Redesigning an antibody Fv against a bacterial DUF3253 domain-containing protein

Target sequence: MDELLIETAMKAIRDYLRTRPDAADTVEGIHEWWITWPGEAEPLTITRAALERLEAGGELERRRIGKRELWRARREG

Starting Fv: VH: QVQLVQSGAEVKKPGASVKVSCKAFGYSFTYSAIHWVRQAPGQGLEWVGWIIPESGYTRYAQKFQGRVTMTRDTSISTAYMELSRLRSDDTAVYYCARFRPTMPSIDNSWGQGTMVTVSS VL: DIQMTQSPSSVSASVGDRVTIACQASQYINNQLNWYQQRPGKAPQLLIYKATNLESGVPSRFSGSGSGTDFTLTINSLQPEDFATYYCQQEFDGRITFGGGTKLEIK

Modelled complex:
């Protein structure tokens, strides 16, 4: 149902990290700054779903820093 | 077509608080951040922070942490910025603004500004 | 926070002149730099986004260049309506920092 929107967000996140491999932010920061929405912004649930899929696929990881949960590219070697 | 309309000018004494409102028109208010930026007379622009109306999540510039509170009422598409324990160097025009990435550009809309004067 | 150093702080020029304004970031910000024009008593208006791209409706006499830490706004053939203050603004780390501004005055 929201599958196309989630895939769009996943692509935007991958594209952002391609040139910024050390970037990290909260779900809200990623929603606002990493994703270029083709129209109006979508609900945060779309962004969260995209992040969770990228985590499940081994592309992202989450870390707790202070009060907030940060997402970043999973680091190799 | 996007329009941000702010509340009127305020005159305050040191130690008081001020709350500025920003009503949004012409876009989906709930899902996109509202930023606040101030400008002291004759000075440059200074970012204060932002709020995402959907969750109420805020991010403040370090300088304002502990003195600023940003809130919203999504039922009337209105964002608020409250600055407490005012000092004379808080005298500025306070803008609400939208800085949303989109293709190919960014959505960038500013309110008309609210002058806040803090005088002893 | 990423500091943005803008120069010059002011410049006096004539209609028809070419003007360049520089902006330097305290650390690498890729191309995440925007330029704004602010006329007296008005809110800022976006001119250039992501260092080099003209916002819709902005005259072609404006151009931006640079990446990394060093950025330039160029105005070719100044017009009377271009006398204003110009700000650079970074958005690299999810926090916003503005340069100090460059006031462009008519000579």
């Amino acid at each position: 149902m929201d599958e196309l929107l989630i895939e769009t967000a996943m692509k935007a996140i991958r594209d952002y990290l391609r040139t910024r491999p050390d970037a990290a932010d909260t779900v809200e920061g990623i929603h606002e700054w990493w994703i270029t929405w083709p129209g109006e912004a979508e609900p945060l649930t779309i962004t969260r779903a995209a992040l969770e899929r990228l985590e499940a696929g081994g592309e992202l990881e989450r870390r707790r820093i202070g009060k907030r949960e940060l997402w970043r590219a999973r680091r190799e070697g | 077509q996007v329009q941000l309309v702010q509340s009127g000018a305020e005159v305050k004494k040191p130690g008081a608080s001020v709350k500025v409102s920003c009503k949004a028109f012409g876009y989906s208010f709930t899902y996109s951040a509202i930023h606040w930026v101030r400008q002291a007379p004759g000075q440059g622009l200074e970012w204060v922070g932002w709020i995402i109306p959907e969750s109420g999540y805020t991010r403040y510039a370090q300088k304002f942490q502990g003195r600023v509170t940003m809130t919203r009422d999504t039922s009337i598409s209105t964002a608020y910025m409250e600055l407490s324990r005012l000092r004379s160097d808080d005298t500025a025009v306070y803008y609400c603004a939208r800085f949303r990435p989109t293709m190919p550009s960014i959505d960038n809309s500013w309110g008309q500004g609210t002058m806040v004067t803090v005088s002893s | 926070d990423i500091q943005m150093t803008q120069s010059p702080s002011s410049v006096s020029a004539s209609v028809g002149d070419r003007v360049t304004i520089a902006c330097q970031a305290s650390q690498y910000i890729n191309n995440q730099l925007n330029w704004y024009q602010q006329r007296p008593g008005k809110a800022p208006q976006l001119l250039i986004y992501k260092a080099t791209n003209l916002e819709s409706g902005v005259p072609s006499r404006f151009s931006g260049s640079g990446s990394g830490t060093d950025f330039t706004l160029t105005i070719n053939s100044l017009q009377p309506e271009d006398f204003a203050t110009y700000y650079c603004q970074q958005e690299f780390d999810g926090r916003i920092t503005f340069g100090g501004g460059t006031k462009l005055e008519i000579k």

The site includes the target's helical residues Glu28, His31, Glu32 and Trp33 and the loop from Thr36 to Pro43, along with Arg20, Asp25, Leu44 and Arg68. All structures and binding outcomes here are computed, not measured.

Numbering is sequential along each chain. Binder residues are marked VH or VL, and unmarked residues are the target's. Each round starts from the parent, the best design so far, which is replaced only when a variant improves on it.

Round 1. VH Ile52, in CDR-H2, rests against Glu28. Is the VH I52Y variant worth pursuing for binding?

Prediction: Yes, it binds far better and becomes the parent. The tyrosine keeps Glu28, reaches His31, Glu32 and Leu44, and hydrogen-bonds to His31. A large ring with a polar tip probably covers surface that isoleucine cannot reach.

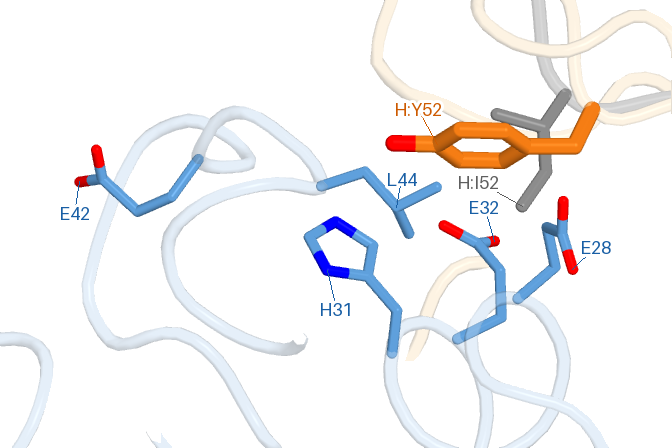
VH I52Y beside Glu28, His31, Glu32 and Leu44, with the old side chain gray, the new one orange and target residues blue. The close-ups each come from a single predicted structure, whose polar contacts are dashed; the description keeps to bonds found in a majority of the models.

Round 2. VH Tyr52 spans Glu28, His31, Glu32 and Leu44. How does VH Y52G alter the interaction?

Prediction: It is greatly diminished, and no reliable bound structure emerges. Glycine has no side chain, so it presumably forfeits both the packing and the hydrogen bond.

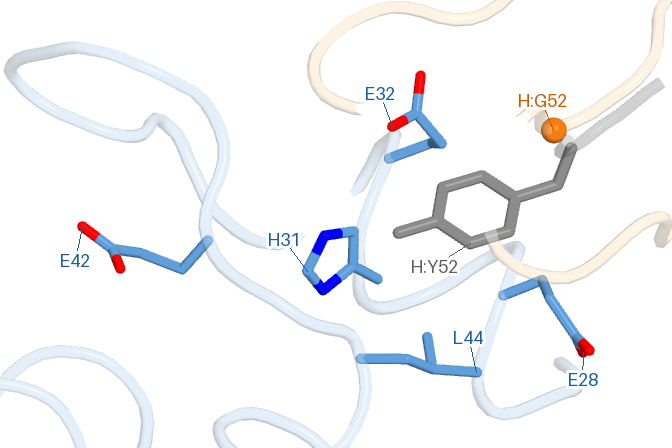
VH Y52G laid onto the parent's pose, near Glu28, His31, Glu32 and Leu44.

Round 3. VH Ser32, in CDR-H1, only grazes Glu32. What happens to affinity with VH S32H?

Prediction: Affinity falls. The histidine merely brushes Ala41, and although VH Ile106 picks up Gly39, VH Tyr31 loses Ala41 and Glu42. The added bulk may displace this neighboring tyrosine.

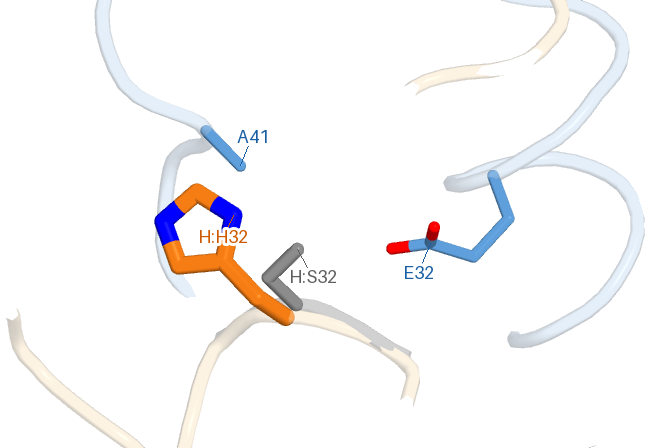
VH S32H with Glu32 and Ala41.

Round 4. VH Arg59, in CDR-H2, forms a salt bridge with Asp25 and lies near the similarly charged Arg68. Is VH R59W worth pursuing?

Prediction: No, it binds far worse, and its placement on the target is uncertain. Tryptophan cannot pair with the charge of Asp25, and its rigid ring may fit poorly.

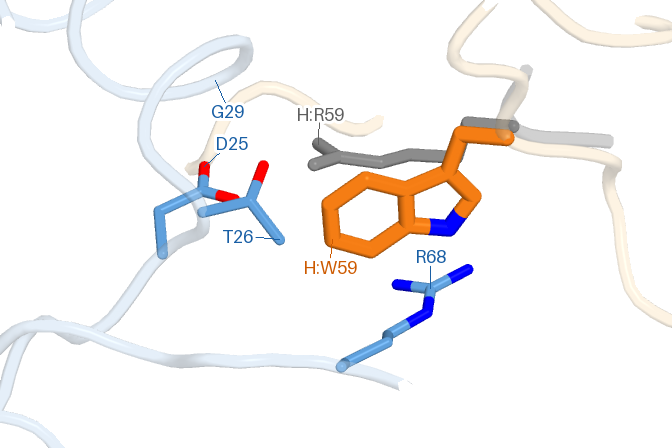
VH R59W with Asp25, Thr26 and Arg68.

Round 5. VH Tyr52 lies against the target helix, hydrogen-bonded to His31. How does VH Y52R alter the interaction?

Prediction: It is much weaker, with no dependable pose. Despite the nearby glutamates, a flexible, positive side chain seems a poor substitute for the ring.

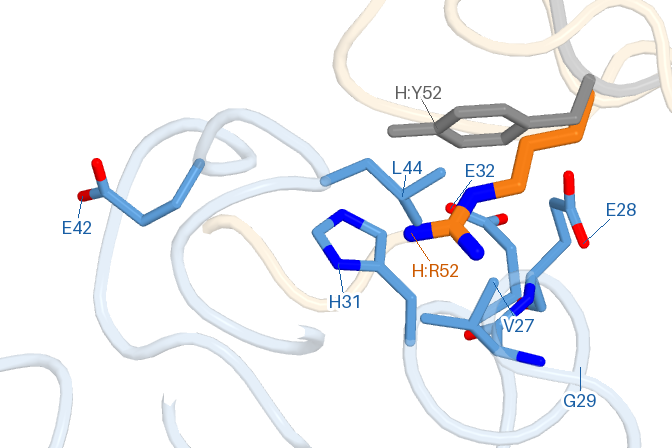
VH Y52R laid onto the parent's pose, near Glu28, His31 and Glu32.

Round 6. VH Arg59 pairs with Asp25. What happens to affinity when VH R59K is introduced?

Prediction: Affinity falls sharply. Lysine keeps the salt bridge, and VH Arg100 gains one to Glu32, but VH Tyr52 loses Glu32 and VL Phe92 loses its backbone hydrogen bond to Arg20. Charge alone appears insufficient, so arginine's reach and shape may matter.

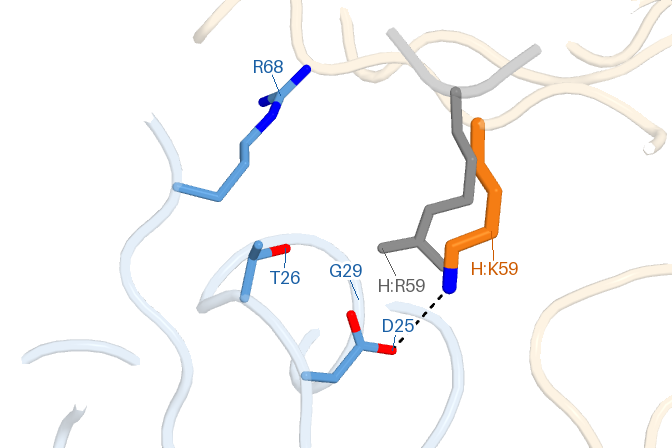
VH R59K with Asp25, Thr26 and Arg68.

Round 7. VH Thr102, in CDR-H3, skims Thr36 and Trp37. Is VH T102V worth pursuing?

Prediction: No, it binds worse. Valine lightly touches Trp37 and Gly39, while VH Arg100 gains contacts with Glu32, including a salt bridge. These contacts do not explain the loss.

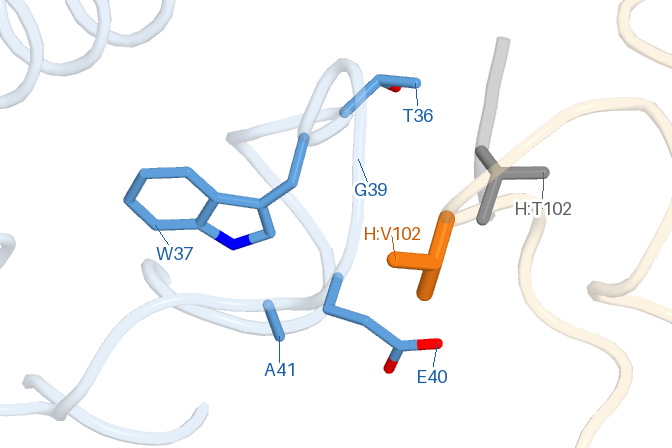
VH T102V with Thr36, Trp37 and Gly39.

Round 8. VL Gly94, in CDR-L3, makes marginal contact with Trp33. How does VL G94K alter the interaction?

Prediction: It is severely diminished, and no trustworthy complex results. The loop may need glycine's small size or backbone freedom.

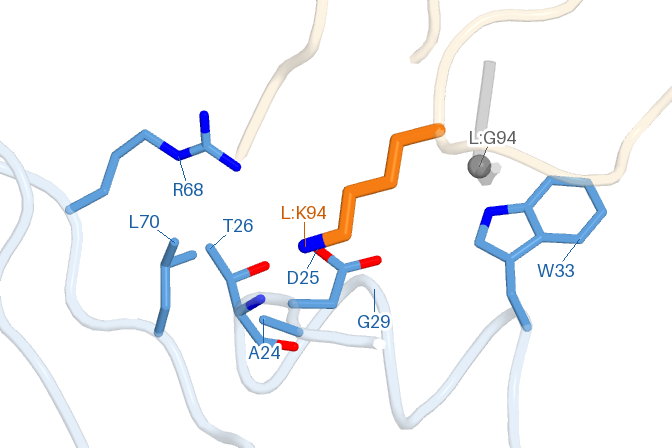
VL G94K laid onto the parent's pose, near Asp25, Gly29 and Trp33.

Round 9. VH Ala33 touches Glu32 and VL Phe92 touches Arg20, each also making a backbone hydrogen bond, while VL Glu91 lies against Trp33. What happens to affinity with VH A33S/VL E91L/VL F92Y?

Prediction: Affinity rises, and all three changes enter the parent. Serine adds a side-chain hydrogen bond to Glu32. Leucine offers Trp33 a nonpolar neighbor in place of a charge. Tyrosine stays against Arg20, now hydrogen-bonding through its side chain instead of its backbone. Any of these could help, but none is tested alone.

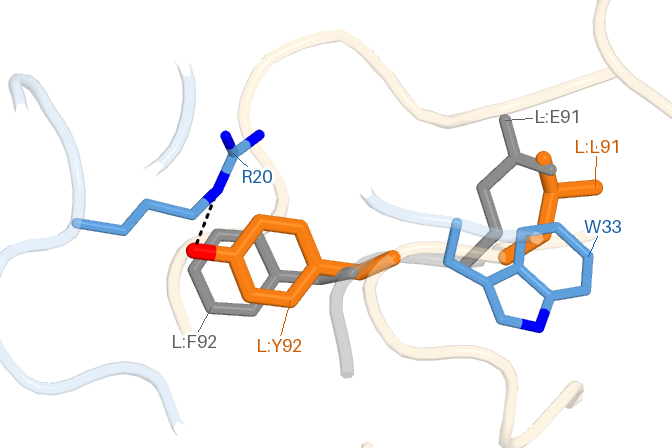
VL E91L/VL F92Y with Arg20 and Trp33.

Round 10. VH Met103, in CDR-H3, contacts Thr36 and Pro38 and shares a backbone-to-backbone hydrogen bond with Trp37. Is VH M103S worth pursuing?

Prediction: Not for binding, which is about unchanged, so the parent stays. Serine loses the packing but keeps the backbone bond, suggesting that the side chain contributes little.

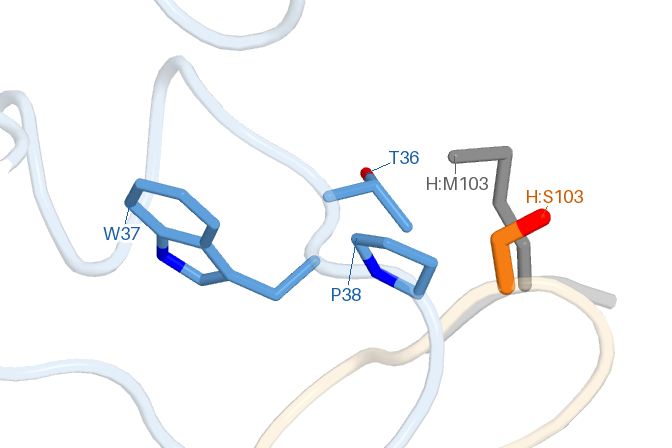
VH M103S with Thr36, Trp37 and Pro38.

Round 11. VH Ser32 brushes Glu32 and Ala41, the VH Thr58 backbone hydrogen-bonds to Arg68, and VL Gly94 grazes Trp33. How does VH S32K/VH T58E/VL G94F alter the interaction?

Prediction: It is greatly weakened, leaving the pose unresolved. No single change can be blamed, though two enlarge positions where bigger residues have already fared poorly.

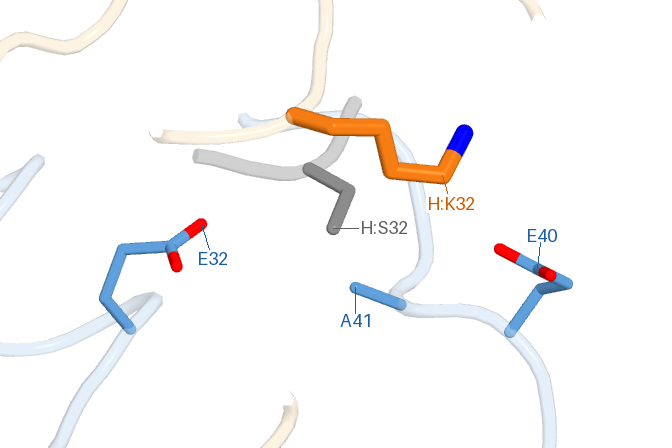
VH S32K with Glu32, Glu40 and Ala41.

Round 12. VH Ser55, in CDR-H2, touches Glu28 and hydrogen-bonds to it. What happens to affinity with VH S55T?

Prediction: Affinity rises, and this variant becomes the parent. Threonine makes the same contacts, so they leave the gain unexplained. Its branched side chain may hold the hydroxyl more steadily.

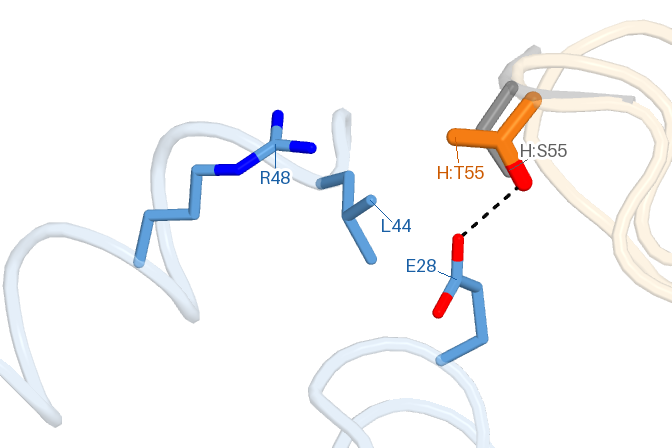
VH S55T with Glu28, Leu44 and Arg48.

Round 13. VH Pro104 and VL Arg95 have no lasting target contact, and VL Gly94 just reaches Trp33. Is VH P104G/VL G94Q/VL R95S worth pursuing?

Prediction: No, it binds worse, even though the glutamine hydrogen-bonds to Asp25 and presses against Trp33. The other two positions still make no lasting contact. Altered loop shape or flexibility may outweigh the gains.

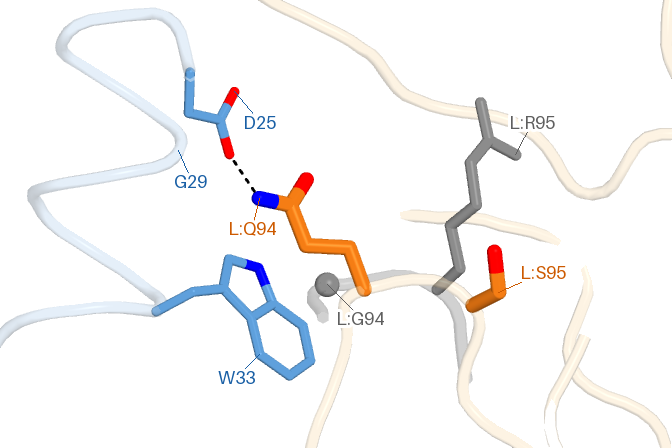
VL G94Q/VL R95S with Asp25, Gly29 and Trp33.

Round 14. VH Met103 rests on Thr36 and Pro38, its backbone bonded to that of Trp37. How does VH M103I alter the interaction?

Prediction: It leaves the interaction essentially unaltered, and methionine stays. Isoleucine preserves all these contacts. As with serine, the backbone bond may be what counts.

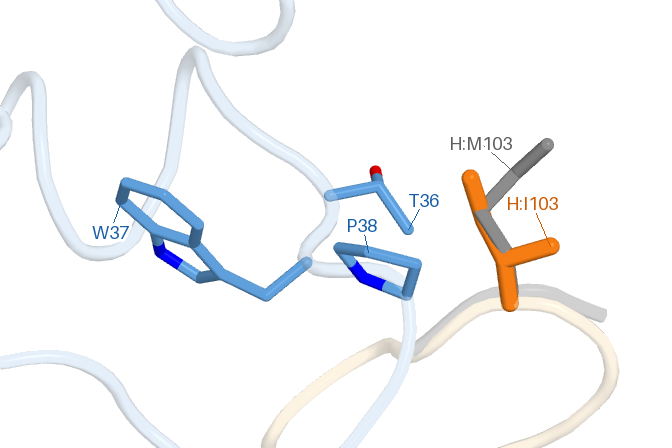
VH M103I with Thr36, Trp37 and Pro38.

Round 15. VL Arg95, in CDR-L3, has no consistent partner on the target. What happens to affinity with VL R95S alone?

Prediction: Affinity holds about steady, and the parent stays. Serine grazes Trp33, and VH Thr102 gains contacts with Trp33 and Ile35. Meanwhile VH His35 loses Trp33, and the backbone bonds of VH Ser33 and VH Met103 disappear. These shifts may cancel out. The loss in round 13 thus probably involves the other changes.

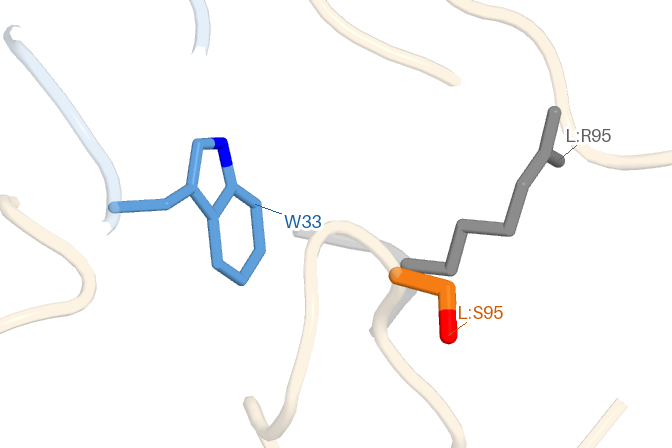
VL R95S with Trp33.

Round 16. VH Ser32 skims Glu32 and Ala41, VL Gln32 has no stable contact in this parent, and VL Gly94 brushes Trp33. Is VH S32Y/VL Q32L/VL G94Q worth pursuing?

Prediction: No, it binds far worse. The tyrosine touches Ala41 and hydrogen-bonds to its backbone, the glutamine again engages Asp25 and Trp33, and the leucine finds no steady partner. VH His35 loses Trp33, and VH Tyr31 loses Ala41 and Glu42, as in round 3. Crowding in CDR-H1 may contribute, but the changes cannot be separated.

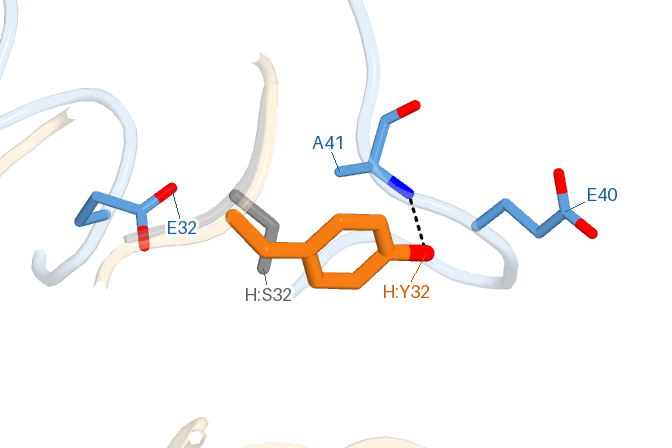
VH S32Y with Glu32, Glu40 and Ala41.

The best design carries VH A33S/I52Y/S55T and VL E91L/F92Y, and is predicted to bind far better than the starting Fv.

Final Fv: VH: QVQLVQSGAEVKKPGASVKVSCKAFGYSFTYSSIHWVRQAPGQGLEWVGWIYPETGYTRYAQKFQGRVTMTRDTSISTAYMELSRLRSDDTAVYYCARFRPTMPSIDNSWGQGTMVTVSS VL: DIQMTQSPSSVSASVGDRVTIACQASQYINNQLNWYQQRPGKAPQLLIYKATNLESGVPSRFSGSGSGTDFTLTINSLQPEDFATYYCQQLYDGRITFGGGTKLEIK

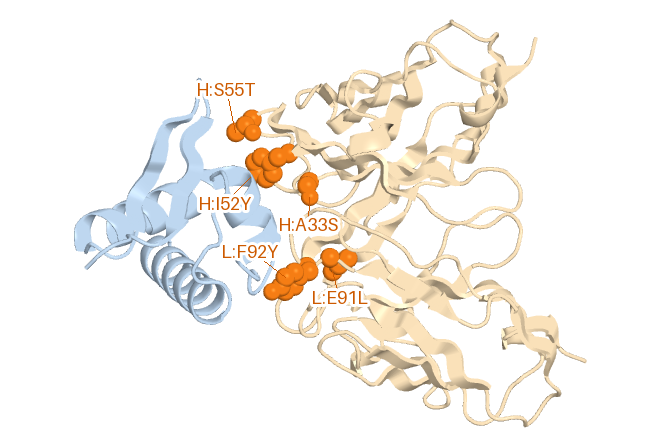
The final complex, with the target pale blue, the binder pale orange and side chains that differ from the start as orange spheres.

Against this target, the predictions favor a CDR-H2 with tyrosine at VH 52 to cover the helix and bond to His31, threonine at VH 55 beside Glu28, and arginine at VH 59 for Asp25. As a group, they also favor serine at VH 33 for Glu32, leucine at VL 91 against Trp33 and tyrosine at VL 92 against Arg20. VH Tyr31, VH Trp50 and VH Arg100 supply further contacts but are untested, while VH 103 and VL 95 tolerate the single changes tried.

The predictions argue against enlarging VH Ser32 or VL Gly94, and against two seemingly conservative changes, VH R59K and VH T102V. Extra contacts alone do not ensure stronger predicted binding, so check what each new side chain costs its neighbors.